Engineer: The target is phosphoglycerate mutase from Propionibacteriales.

Target sequence: MLLHLIRHGQTDSNVNHLLDTAHPGAPLNWTGLGQAETLVQRLAGAEIEAVFSSDLVRAVQTATPLAAARGLEVVQDRRFREIPAGVEEMNPDWDRYTRMLLRWIEDMEHTIEGGESGNQVLARFDAGVAEIASVHRSAVIVSHGAMLGVWLTMRGGVDPSVVGRLDNTAVIVLDGHPGSGWEIISLAEL

Starting binder: SPLRALDKVSLRRLPPSRFNPLFQMIELLLEAFEAAGVPTSGDEEFEAAYADLSDEELARRYLEAVEGASKKEIDAVTDFSNIN

This is the structural model for those sequences.
Amino acid sequence: MLLHLIRHGQTDSNVNHLLDTAHPGAPLNWTGLGQAETLVQRLAGAEIEAVFSSDLVRAVQTATPLAAARGLEVVQDRRFREIPAGVEEMNPDWDRYTRMLLRWIEDMEHTIEGGESGNQVLARFDAGVAEIASVHRSAVIVSHGAMLGVWLTMRGGVDPSVVGRLDNTAVIVLDGHPGSGWEIISLAEL
Amino acid sequence: SPLRALDKVSLRRLPPSRFNPLFQMIELLLEAFEAAGVPTSGDEEFEAAYADLSDEELARRYLEAVEGASKKEIDAVTDFSNIN
Repeated sequence: MLLHLIRHGQTDSNVNHLLDTAHPGAPLNWTGLGQAETLVQRLAGAEIEAVFSSDLVRAVQTATPLAAARGLEVVQDRRFREIPAGVEEMNPDWDRYTRMLLRWIEDMEHTIEGGESGNQVLARFDAGVAEIASVHRSAVIVSHGAMLGVWLTMRGGVDPSVVGRLDNTAVIVLDGHPGSGWEIISLAEL
Repeated sequence: SPLRALDKVSLRRLPPSRFNPLFQMIELLLEAFEAAGVPTSGDEEFEAAYADLSDEELARRYLEAVEGASKKEIDAVTDFSNIN
């Protein structure tokens, strides 16, 4: 199946460097709304059977123009949420959050108080992808930078450097299936 | 740096240097920590290529690098300023 993974558009939390991970989250700012509109043409040639998103406001807003242009609904799923910052929520200093992500490479059970472990975040995203793959030959998932970075690294065979290159509304296209693995078709710099 | 060297062709040709993909990641990150000036060798002078080390030794050096790195050095390796 073809899986189109998209990081949500820009928010003011992005501009202000805040760990905004909790529901409902900040909405898209003016730049983010413009970015969301660009997805309509950027994916115009793609076969897309369904559009899924995290239930955080910024992800739903990012998915909405694309889904509307194709006569599809945005299917919201909390399993595609950002990796929770826990006690670090809204912190402008990301040191503890960043070290947590690095610790998962050698210890997938590590966590910040009030957060999830690496095993927990992968399990929920995997479950969502498996459900989509059981029904659809092609889909979009709008999710978040850290969540996509971790999942692409651990399941998509993507180099960790891709995590730092996932700009707002970046599109990664994979071909494959859960269990058999994924191949990178496109690492969009559009 | 290895984190910046990727292109569309390079992504297609990732070398299968390790049995476990996590340890391939550890090798790349150790190279990035070294380039940022973080010690990656414990008590020994680092003269062996990371590809020649055991998975256990790579994991040990990785944990030491992560725990020993300053915030500035972590930020240099992992440019997470744009995630979220």

Analyst: All structures and changes in binding here are predicted, not measured.

Engineer: Binder Y62 hydrogen-bonds to the target's L102 backbone and rests against L102, I105 and E106, while binder K71 touches target D93 and D95. Is predicted binding up, down or flat with Y62→M + K71→R?

Analyst: Sharply down, with no reliable bound arrangement. Methionine lacks tyrosine's ring and hydroxyl, a plausible cause, though either substitution could be responsible.

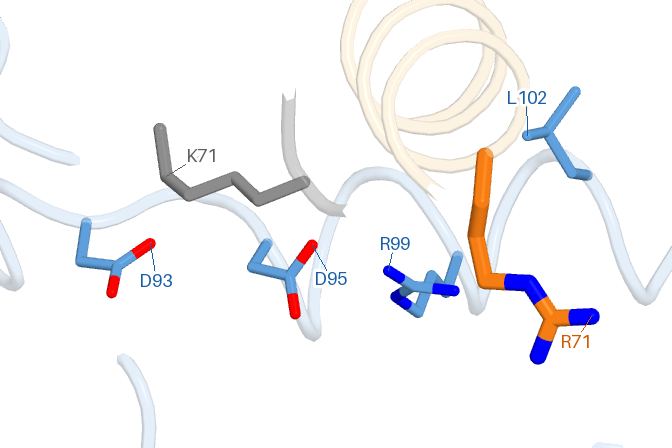
K71→R is overlaid on the earlier pose, with the old side chain gray, the new one orange, and target D93, D95, R99 and L102 blue. Here and below, any dashes link polar atoms that lie close in one sampled model; the text counts only contacts that most of the models share.

Engineer: Binder I26 touches target I105, and binder I74 meets target T98, R99 and L102. Is I26→V + I74→F deleterious to predicted binding?

Analyst: Yes, severely, and the binder's placement becomes uncertain. Valine may fall short of its partner, or the rigid ring may crowd the target helix.

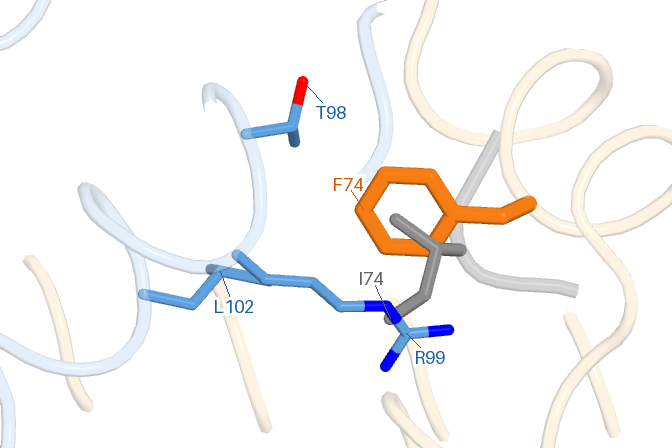
I74→F is shown with target T98, R99 and L102.

Engineer: Binder L63 lies against target R103. The terminal N84 hydrogen-bonds with target N14 and D20 and touches W94. Is modelled binding worse or better with L63→Y + N84→H?

Analyst: Much worse, with no dependable structure of the complex. Both substitutions introduce rings, and either might be too bulky.

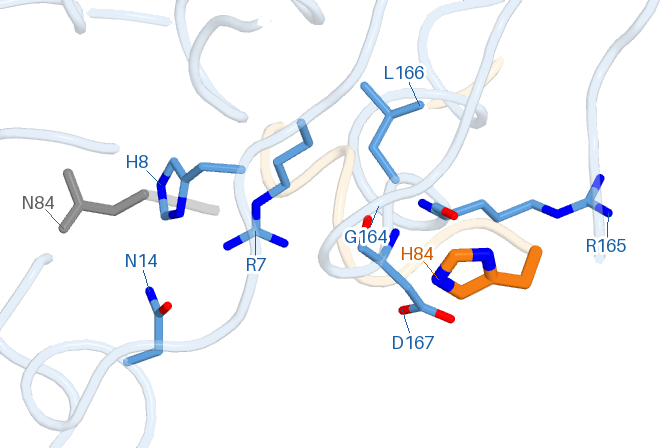
N84→H is overlaid on the earlier pose, near target R7, H8, N14 and D167.

Engineer: In the binder's tail, N82 hydrogen-bonds to target R7 and D167, near N84's bonds to target N14 and D20. Does N82→M + N84→D send predicted binding up, down or leave it flat?

Analyst: Down, and the new contacts are uncertain. Losing a polar amide or adding negative charge may unsettle the tail.

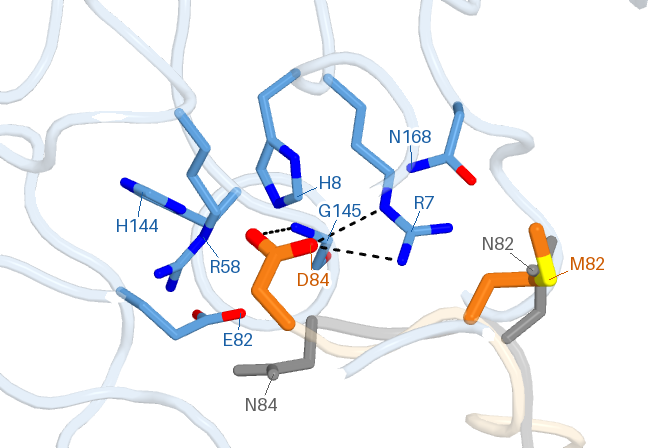
N82→M + N84→D is shown with target R7, H8, R58, E82 and H144.

Engineer: Is N82→S alone, at that same link to target R7 and D167, predicted to be deleterious?

Analyst: Yes, strongly, so the start remains the best design so far. No clear binding mode emerges. Serine is polar but shorter, which suggests that asparagine's reach and bonding geometry matter.

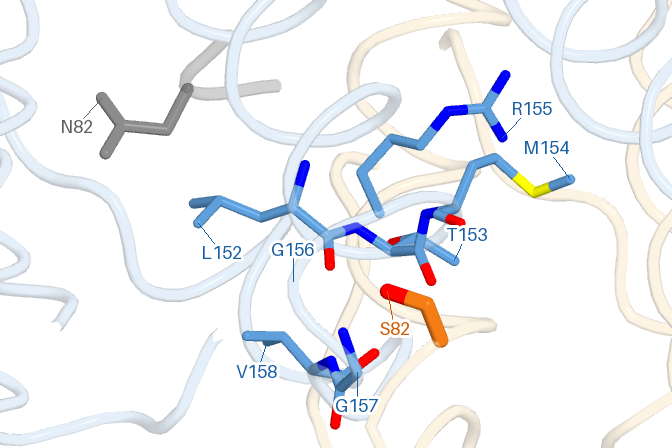
N82→S is overlaid on the earlier pose, with target residues L152 through V158.

Engineer: Binder L28, in helix 2, only grazes target D159, and S81, in helix 5, hardly reaches target H17 and W94. Is predicted binding worse or better with L28→K + S81→L?

Analyst: Better, and both are carried forward. The binder shifts, with K28 against target P160 and L81 brushing target P160, V163 and G164. Binder A59 and L63 gain contact with target E106, while binder I74 leaves target L102. The repositioning may explain the gain, but neither substitution can be credited alone.

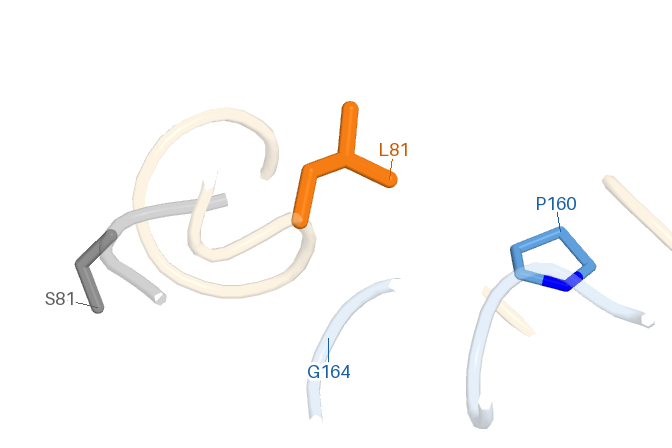
S81→L is shown near target P160 and G164, with the old binder overlaid on the new pose.

Engineer: Binder F80 now touches target P160, and binder N82 hydrogen-bonds to target R7, G164 and D167. Up, down or flat: what is the prediction for F80→Y + N82→E?

Analyst: Down. Y80 meets target G164, while the new glutamate keeps a backbone bond to target R7 but sits close to D167. Repulsion between those two acids probably contributes.

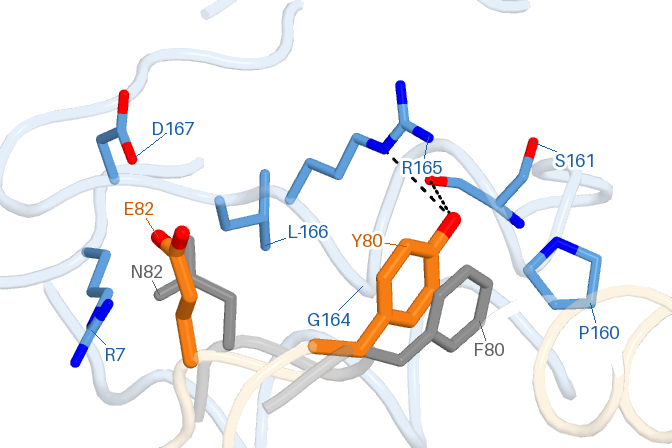
F80→Y + N82→E is shown with target R7, P160, G164 and D167.

Engineer: Binder D7, in helix 1, makes no lasting contact with the target. Is D7→L deleterious to modelled binding?

Analyst: No, it is advantageous, giving the best design so far. L7 makes no stable contact either, so no direct interaction explains this. Elsewhere, binder I83 gains contact with target Y97, and target D93 loses both a nearby like charge, binder D75, and its salt bridge with binder K71.

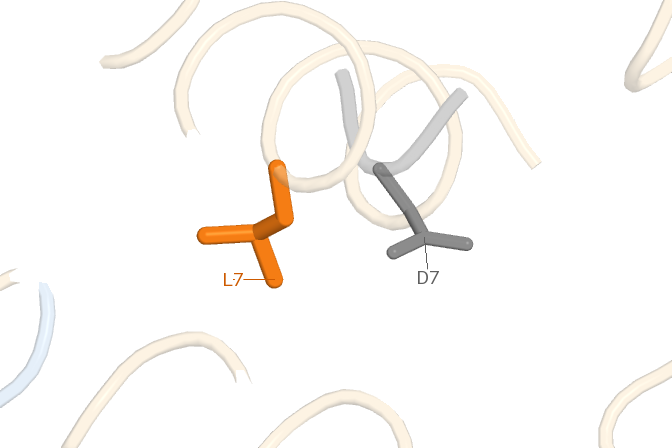
D7→L is shown with the old binder overlaid on the new pose and no target residue close enough to draw.

Engineer: Binder L29, in helix 2, leans on target L102. Is expected binding worse or better with L29→V?

Analyst: Neither; it is about unchanged, and leucine stays. Valine still reaches L102, and binder I26 gains contact with target I105, so a smaller hydrophobic side chain seems tolerable.

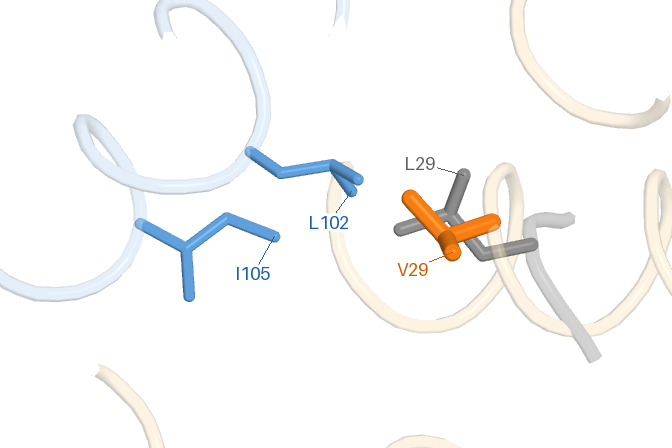
L29→V is shown with target L102 and I105.

Engineer: Binder I74 touches target D95, T98 and R99, while binder I83 nestles against target W94, Y97 and A146. Is predicted binding up, down or flat with I74→K + I83→V?

Analyst: Far down, without a trustworthy placement. Lysine may be repelled by target R99, and valine may underfill the space beside the aromatic rings.

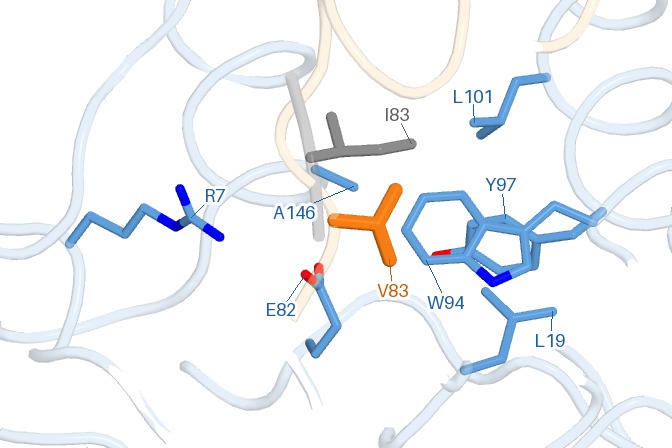
I83→V is shown with target L19, W94, Y97, L101 and A146.

Engineer: Binder K28 rests on target P160, and T78, in helix 5, touches target W94 and hydrogen-bonds to T98. Is K28→L + T78→A predicted to be deleterious?

Analyst: No, it is advantageous, and both are kept. The restored L28 contacts target T153 and P160, while A78 touches target W94 and T98 without the hydrogen bond. Binder R18 also gains bonds to the backbones of target G157 and W182. Better nonpolar fit may outweigh the lost bond, though the substitutions' effects cannot be separated.

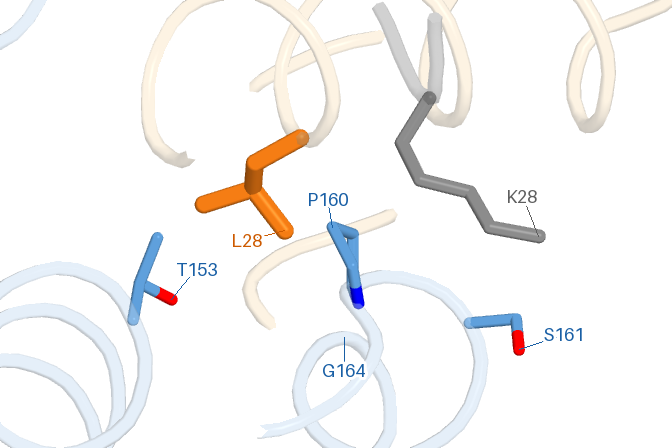
K28→L is shown with target T153, P160, S161 and G164.

Engineer: Binder L29 now meets target L102 and I105, and binder I74 still meets target D95, T98 and R99. Is computed binding worse or better with L29→F + I74→M?

Analyst: Better, making this the best design so far. F29 adds target L101 to its contacts, and M74 trades target D95 for L102. Together they probably cover that helix's hydrophobic face more fully, and flexible, uncharged methionine may fit where phenylalanine or lysine would not.

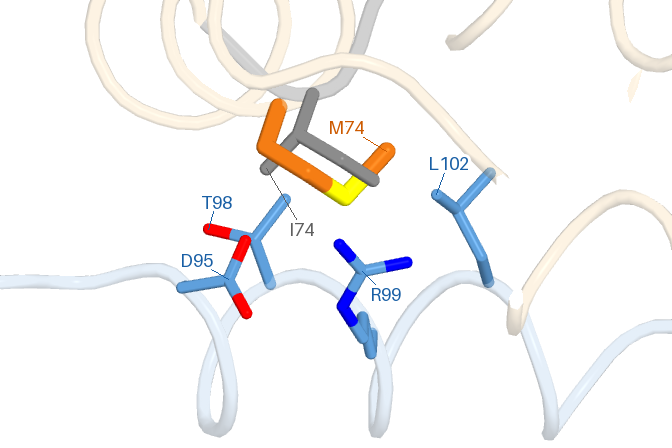
I74→M is shown with target D95, T98, R99 and L102.

Engineer: Binder Q24 hydrogen-bonds to the backbones of target T153 and V158, and binder F29 covers target L101, L102 and I105. Is predicted binding up, down or flat with Q24→I + F29→G?

Analyst: Steeply down. I24 touches target T153 and P160 without those bonds, and G29 has no consistent contact. Both losses could matter, and glycine may also destabilize helix 2.

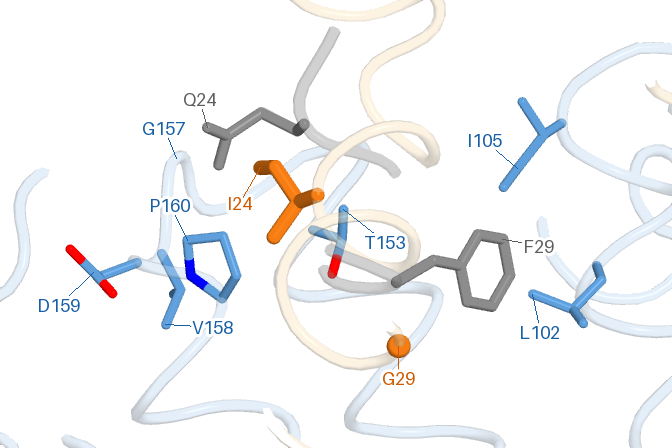
Q24→I + F29→G is shown with target L102, I105, T153, V158 and P160.

Engineer: Binder L22 touches target I105. E67, in helix 4, forms a salt bridge with target R103 and bonds through its backbone to target R99. Is L22→Q + E67→F deleterious in the prediction?

Analyst: Yes, heavily, and no convincing complex emerges. A polar group at a hydrophobic contact and the loss of a charge pair are both plausible causes.

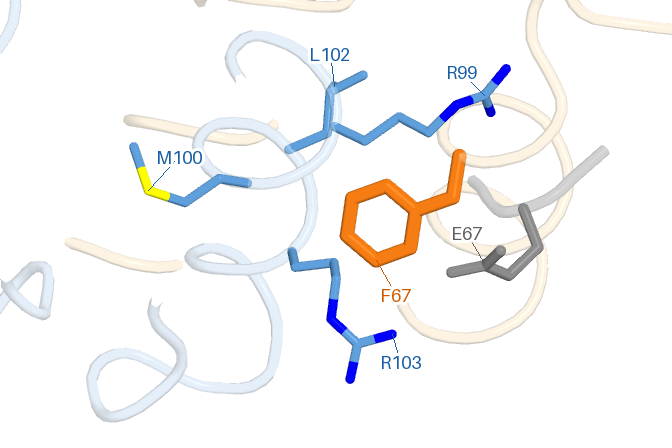
E67→F is overlaid on the earlier pose, near target R99, M100, L102 and R103.

Engineer: Binder F29 sits against target L101, L102 and I105, while binder Y62 bonds to target L102's backbone and contacts L102, I105 and E106. Is predicted binding worse or better with F29→M + Y62→R?

Analyst: Much worse. M29 loses target L101. R62 forms a salt bridge with target E106 but gives up L102 and I105, so the charge pair apparently cannot replace what the two aromatic residues provide.

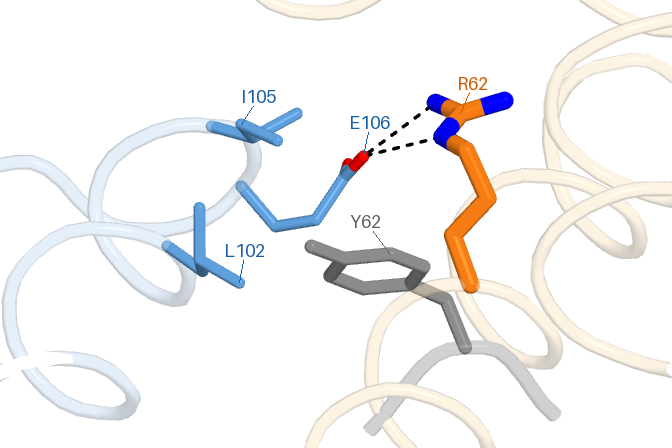
Y62→R is shown with target L102, I105 and E106.

Engineer: Which design is best overall?

Analyst: The one carrying D7→L + L29→F + I74→M + T78→A + S81→L, with position 28 back at leucine. It is predicted to bind far better than the start.

Final binder: SPLRALLKVSLRRLPPSRFNPLFQMIELFLEAFEAAGVPTSGDEEFEAAYADLSDEELARRYLEAVEGASKKEMDAVADFLNIN

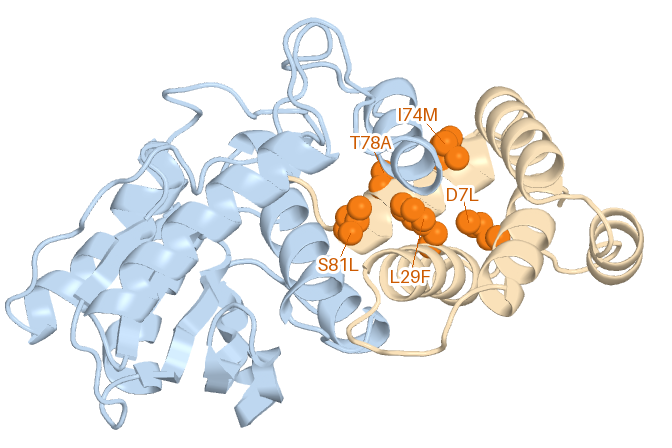
The final complex shows the target in pale blue and the binder in pale orange, with side chains that differ from the start as orange spheres.

Engineer: What does this target want from a binder?

Analyst: The predictions favor hydrophobic coverage of target L101, L102 and I105, supplied by binder L22, I26, F29, Y62 and M74. Position 29 accepts nonpolar side chains of several sizes, while tyrosine at 62 offers both a ring and a hydrogen bond. Binder L28 covers target T153 and P160, and binder I83 fits against target W94, Y97 and A146.

They also favor polar anchors: binder R18 and Q24 bonding to the target's backbone, an acid at binder 67 facing target R103, and asparagines at binder 82 and 84 near target R7.

The clearest thing to avoid is shortening binder N82 to serine. Paired substitutions argue less firmly against an acid at 82, replacing Y62 or N84, glycine at 29, a polar residue at 22, and phenylalanine or lysine at 74.